The target is the bacterial molybdenum cofactor biosynthesis protein MoaD.

Target sequence: MKITVKLFATLRDFGPEIQEKSIPEKSTVASVVSSLSLPGNIPLLTIVNGVHTDPQTMLQEGDVLALFPPVGGG

Starting nanobody, numbered sequentially rather than by an antibody scheme: QLQLVESGGGLVQAGGSMRLSCAASRNSDDYLHGWHRQAPGKQRELVAKIEDSDPDYADSVKGRFTISRDNTKNTVYLQMNSLKVEDTAVYYCAAFDTRYITHYWGQGTQVTVSS

Predicted starting complex, target first:
């Protein structure tokens, strides 16, 4: 199945800002992010179709997965 | 903090074999393990990952590389056979925390395949 991955902010330094990926059926958000070579030691924010989404959620055909670095400030 | 140490890299002739090892500093059963590589002038790319003993491979290495994990030693291996000059890169061990959506990376080990 095909999804779109979007990298935001400084994550754009580590891959294409927008890319389509062919992934296995029943892939989770976490599984897809694990295949990207993104910087470590910072938890990423995962957004699917504009909604903050649990990493264990299965993706569906045509989903848009947006990744952001963590929001700072208190 | 989880630390990863790669070993086993070096120089090998094309057609040869090499085995990389990645030792974790503590129990890492809850992490998704993998190997990535970065060739000169290129972005780091996934080579192989293993989830619950279910491996997945980049198309460029399928049939030549095998990822495995020894749970008793907290160690992940990459067996590389039929090596090509194009496999020359720094190889990085990864442990991925699926709860916080972040990688822990090793320092990298150089693999050089000569013709």
């Amino acid at each position: 199945m095909k999804i779109t991955v979007k990298l935001f902010a400084t994550l754009r330094d580590f891959g294409p800002e927008i890319q389509e990926k062919s992934i296995p059926e029943k892939s989770t958000v976490a599984s897809v992010v694990s295949s990207l070579s993104l910087p470590g030691n910072i938890p990423l924010l995962t957004i699917v179709n504009g909604v903050h989404t649990d990493p264990q959620t299965m993706l569906q055909e045509g989903d848009v997965l947006a990744l952001f670095p963590p929001v700072g400030g208190g | 903090q989880l630390q990863l140490v790669e070993s086993g890299g070096g120089l090998v002739q094309a057609g040869g074999s090499m085995r990389l090892s990645c030792a974790a500093s503590r129990n890492s059963d809850d992490y998704l393990h993998g190997w990535h590589r970065q060739a000169p002038g290129k972005q780091r790319e996934l080579v192989a990952k293993i989830e619950d003993s279910d491996p997945d491979y980049a198309d460029s290495v399928k049939g030549r590389f095998t990822i495995s994990r020894d749970n008793t030693k907290n160690t992940v291996y990459l067996q590389m056979n039929s090596l090509k000059v194009e496999d020359t890169a720094v190889y990085y061990c990864a442990a991925f925390d699926t709860r916080y959506i972040t990688h822990y990376w090793g320092q990298g080990t150089q693999v050089t395949v000569s013709s």

All structures and effects on binding described here are computed, not measured.

## Variant 1: H103T

If H103T is made, binding is predicted to be poorer. In the starting design, His103 of CDR3 rests against the target's Ser34 and hydrogen-bonds to its backbone, while its own main chain pairs with that of target Asn41. The threonine variant has no reliable pose, so we can only guess that its side chain is too short. The starting design remains the incumbent.

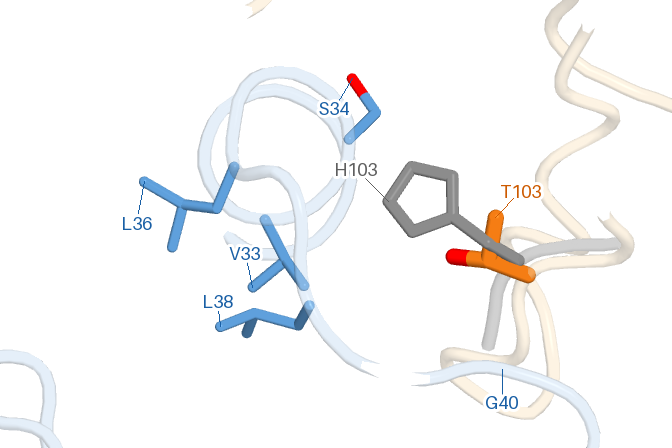
H103T beside target Val33, Ser34, Leu36 and Leu38, with the old side chain gray, the new one orange and target residues blue. In every panel, a dashed line is a polar contact in that particular model; the text follows the consensus of the predictions, so the two can differ.

## Variant 2: I101L

The predicted grip of the I101L variant on MoaD tightens. Ile101 of CDR3 sits in a largely apolar patch of target Ala30, Val33, Leu44, Thr46 and Pro55. Leucine keeps most of that packing, but loses Thr46 and a main-chain hydrogen bond to Leu44. Binder Gln1 and Thr102 also lose hydrogen bonds to target Asn41. Moving the side-chain branch outward may ease the fit, though the contacts do not explain the gain. I101L is carried forward.

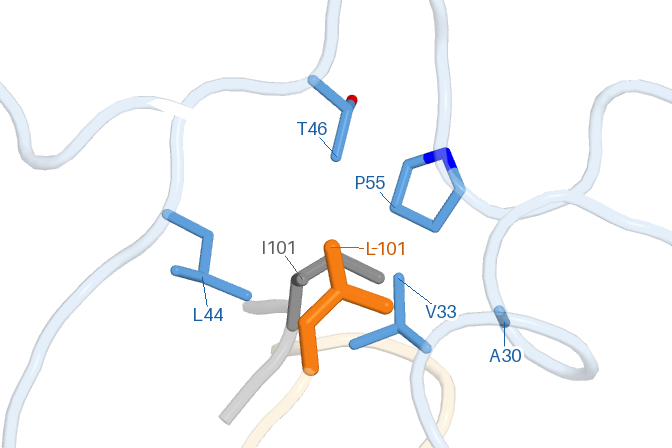
I101L among target Ala30, Val33, Leu44, Thr46 and Pro55.

## Variant 3: K49T

In the modelling, K49T appears to compromise binding severely. Lys49 of CDR2 reaches a target helix, hydrogen-bonding to the Ser31 and Ser34 side chains and to the Ser31 backbone. Threonine is polar too, but probably cannot span that distance, and the variant cannot be placed with confidence.

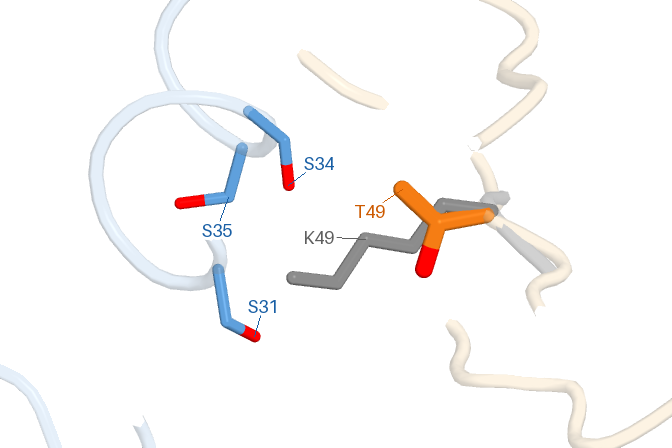
K49T laid onto the earlier design's pose, with target Ser31, Ser34 and Ser35.

## Variant 4: F96S

For the F96S variant, predicted binding deteriorates sharply. Phe96 of CDR3 lays its ring against Ala30, Val33 and Ser34 on the same target helix. No dependable pose emerges with serine, but such a small, polar residue would presumably leave that surface uncovered.

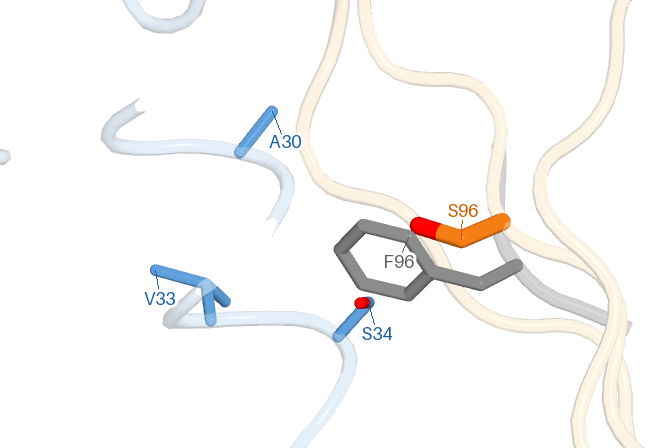
F96S beside target Ala30, Val33 and Ser34.

## Variant 5: K49G

Our computational screen predicts that K49G weakens binding. Glycine makes no lasting contact with MoaD, so the lysine's hydrogen bonds to target Ser31 and Ser34 go unreplaced, a likely source of the penalty. Further away, binder Gln43 and Thr98 lose hydrogen bonds to target Asp13 and Gln56 respectively, and binder Leu101 comes off target Val33.

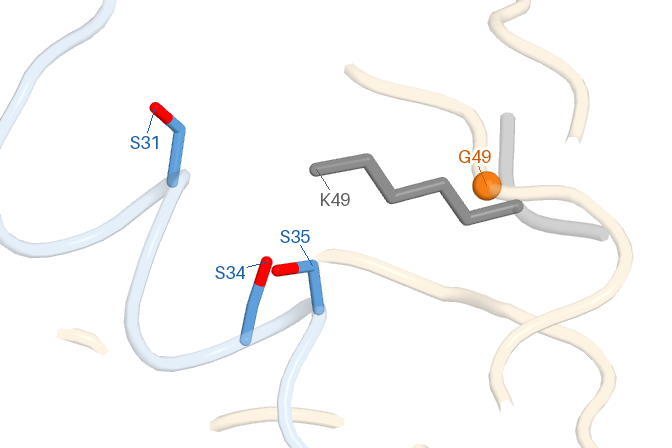
K49G near target Ser31, Ser34 and Ser35.

## Variant 6: F96Y

If F96Y is made, binding is expected to be far poorer. Tyrosine adds only a hydroxyl to the ring that covers target Ala30, Val33 and Ser34, yet the variant finds no convincing pose. The site may offer that hydroxyl neither room nor a hydrogen-bonding partner.

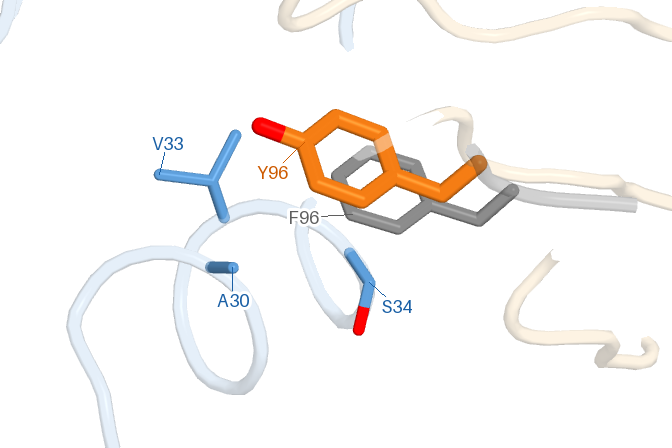
F96Y with target Ala30, Val33 and Ser34.

## Variant 7: F96Q

The modelled grip of the F96Q variant loosens. Glutamine still lies against target Ala30 and Ser34 and adds a hydrogen bond to the Ala30 backbone, but it gives up the ring's contact with Val33. Nearby, binder His103 exchanges a bond to the backbone of target Ser34 for a main-chain bond with target Asn41. The new polar contacts apparently do not repay the lost apolar packing.

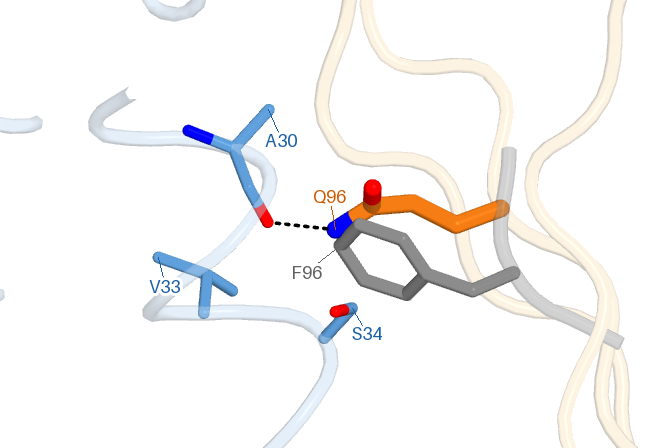
F96Q alongside target Ala30, Val33 and Ser34.

## Variant 8: F96T

By the calculations, F96T appears to compromise binding badly. There is no trustworthy pose to inspect, but threonine's single methyl group is probably a poor substitute for a ring spanning target Ala30, Val33 and Ser34. The incumbent keeps Phe96 and still carries only I101L.

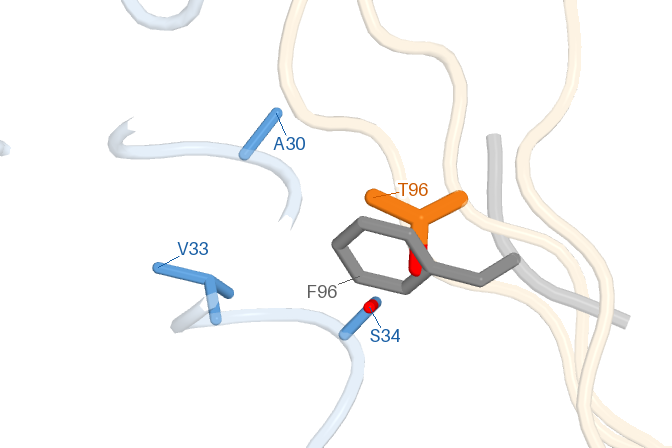
F96T near target Ala30, Val33 and Ser34.

## Variant 9: H103F

For the H103F variant, predicted binding improves. In the incumbent, His103 hydrogen-bonds to the target backbone at Ser34, Leu36 and Leu38, where the helix runs into a loop. Phenylalanine cannot make those bonds, but it stays against Ser34 and adds packing on target Val33 and Leu38. Binder Leu101 meanwhile trades target Val33 for Thr46.

A buried polar group must pay for shedding its water, so an apolar ring may be worth more here than the histidine's hydrogen bonds. The incumbent becomes I101L+H103F.

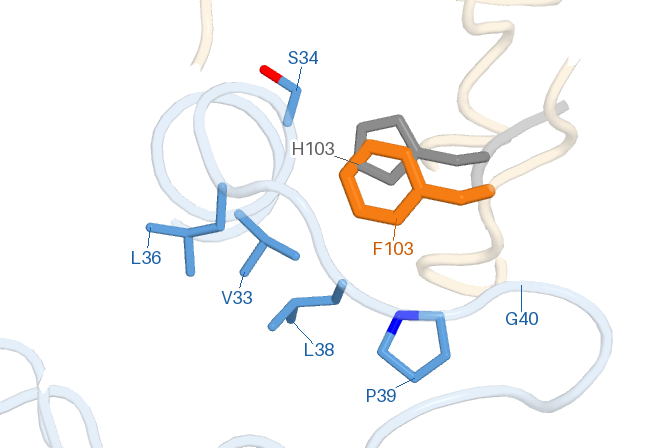
H103F among target Val33, Ser34, Leu36 and Leu38.

## Variant 10: L32I

The screen predicts that L32I strengthens binding greatly. This CDR1 residue touches target Ser34 as either leucine or isoleucine, so its own contacts do not explain the effect. The differences are in CDR3: Leu101 regains its main-chain hydrogen bond with target Leu44, Thr102 settles against target Ile42, and Phe103 reaches Leu44 as well. The beta-branched isoleucine may therefore act indirectly, helping CDR3 to seat. The incumbent is now L32I+I101L+H103F.

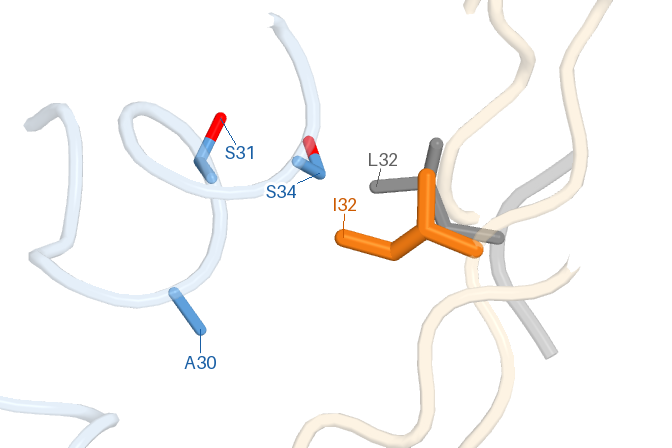
L32I beside target Ala30, Ser31 and Ser34.

## Variant 11: T102R

With T102R, binding is expected to be much poorer. Thr102 of CDR3 fits against target Asn41 and Ile42 and hydrogen-bonds to the Ile42 backbone. Arginine retains only the Asn41 contact, and its binder neighbours Phe103 and Tyr104 part from target Leu44 and Asn41 respectively. A long, flexible side chain seems unable to replace a hydroxyl held close to the main chain.

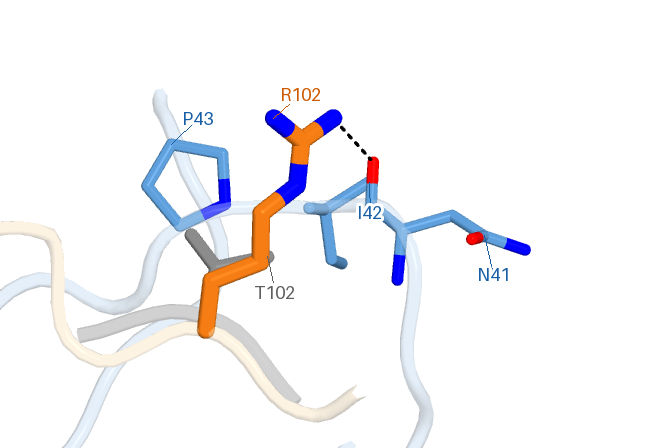
T102R with target Asn41, Ile42 and Pro43.

## Variant 12: K49L

The computed grip of the K49L variant loosens greatly. The incumbent's Lys49 both leans on target Ser34 and hydrogen-bonds to it and to Ser31. Leucine offers aliphatic bulk but nothing for those hydroxyls to bond with. That is a plausible cause, although the variant's pose is too uncertain to confirm it.

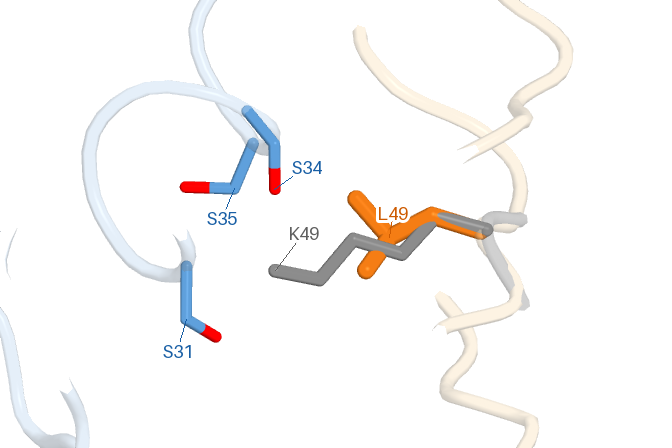
K49L superimposed on the earlier design's pose, with target Ser31, Ser34 and Ser35.

## Variant 13: K49Q

In the prediction, K49Q appears to compromise binding heavily. Glutamine keeps a hydrogen bond to target Ser34 and touches Ser35, but the lysine's bonds to Ser31 vanish, as does the one from binder Glu51. Binder Leu101 also loses its main-chain bond to target Leu44 and its packing on Thr46. Polarity alone seems insufficient, and bridging both serines may take lysine's reach and charged tip.

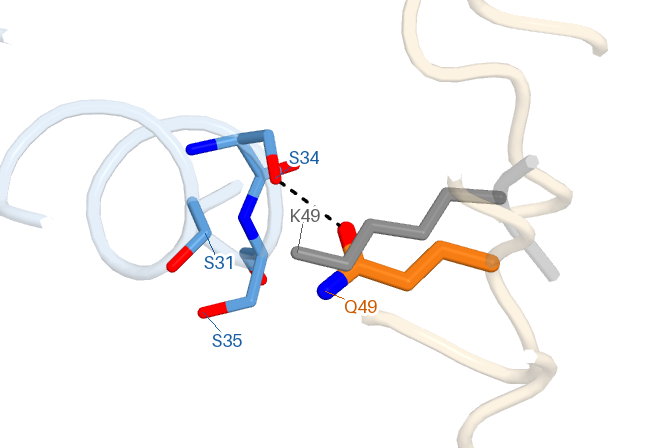
K49Q beside target Ser31, Ser34 and Ser35.

## Variant 14: T98L

For the T98L variant, modelled binding deteriorates steeply. Thr98 of CDR3 sits against target Ala30, whereas leucine only grazes Ala30, Pro55 and Gln56. Binder Leu101 loses Ala30 too, and binder Tyr104 leaves target Asn41. The larger side chain probably does not fit where threonine does, and disturbs the rest of the loop.

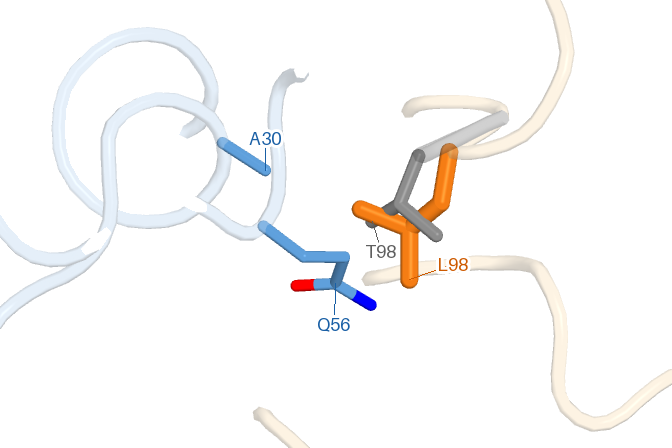
T98L near target Ala30 and Gln56.

## Variant 15: F103Y

Our screen predicts that F103Y weakens binding substantially. Binder Phe103 contacts target Val33, Ser34, Leu38 and Leu44. Tyrosine finds hydrogen bonds to the target backbone at Val33, Ser34, Leu36 and Ser37, but surrenders the packing on Val33 and Leu44. The main-chain bonds from binder positions 101 and 103 to target Leu44 and Asn41 also go. Satisfying the hydroxyl seems to pull CDR3 out of place, at a cost the new bonds do not cover.

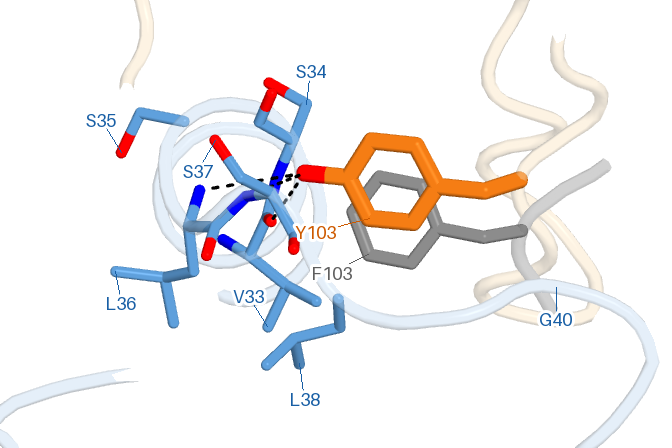
F103Y among target Val33, Ser34, Leu36, Ser37 and Leu38.

## Variant 16: T102W

If T102W is made, predicted binding is far poorer. Tryptophan lies against target Asn41 and Pro43, abandoning the threonine's packing and hydrogen bond at Ile42. On either side, binder Leu101 and Phe103 lose their main-chain bonds to the target, and Phe103 comes off target Leu44. As with arginine, extra bulk and a missing hydroxyl probably prevent a close fit to this loop.

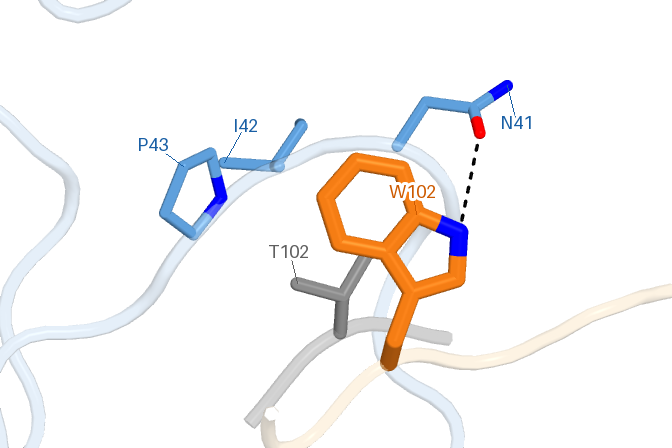
T102W alongside target Asn41, Ile42 and Pro43.

## Variant 17: F103V

The predicted grip of the F103V variant slackens drastically. Where the ring covers target Val33, Ser34, Leu38 and Leu44, valine merely brushes the loop from Leu38 to Asn41. Binder Leu101 also loses both its packing and its hydrogen bond at target Leu44. This site seems to need size as well as hydrophobicity, and the incumbent keeps Phe103.

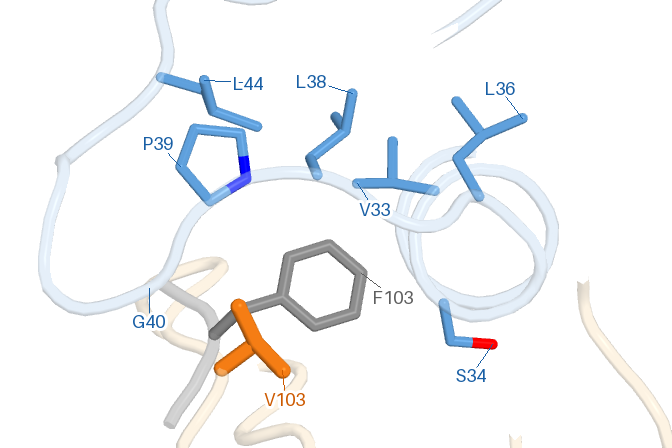
F103V with target Val33, Ser34, Leu38, Pro39, Gly40 and Leu44.

## The final design

The best design is L32I+I101L+H103F. It is predicted to bind far better than the starting nanobody, and its interface is modelled with confidence.

Final sequence: QLQLVESGGGLVQAGGSMRLSCAASRNSDDYIHGWHRQAPGKQRELVAKIEDSDPDYADSVKGRFTISRDNTKNTVYLQMNSLKVEDTAVYYCAAFDTRYLTFYWGQGTQVTVSS

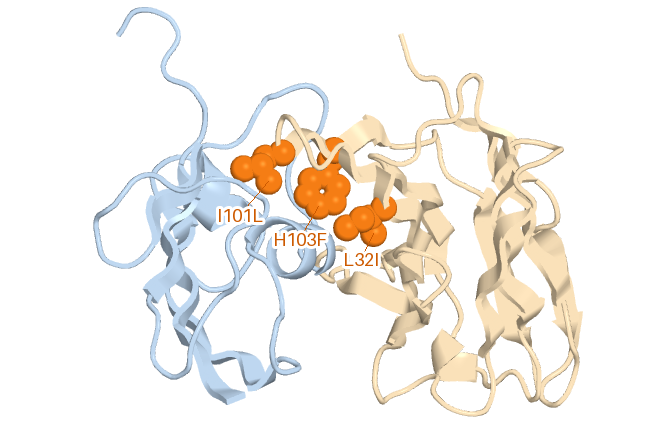
The whole final complex, with MoaD pale blue, the nanobody pale orange and the side chains that differ from the start as orange spheres.

## What MoaD wants from a binder

The predictions favor a CDR3 that covers target Ala30, Val33, Leu38 and Leu44 with apolar side chains while pairing its backbone with target Asn41 and Leu44. That means phenylalanine at binder positions 96 and 103, leucine at 101, and compact threonines at 98 and 102. Outside CDR3, they favor isoleucine at 32 and lysine at 49, the latter bridging target Ser31 and Ser34. Binder framework residues His36, Arg44 and Trp105 surround target Ser37, though no variant tests them.

The same predictions argue against smaller or more polar residues at binder positions 96 and 103, tyrosine included, against bulky ones at 98 and 102, and against shorter, uncharged ones at 49. They favor keeping the apolar packing and backbone pairing intact over adding side-chain hydrogen bonds at their expense.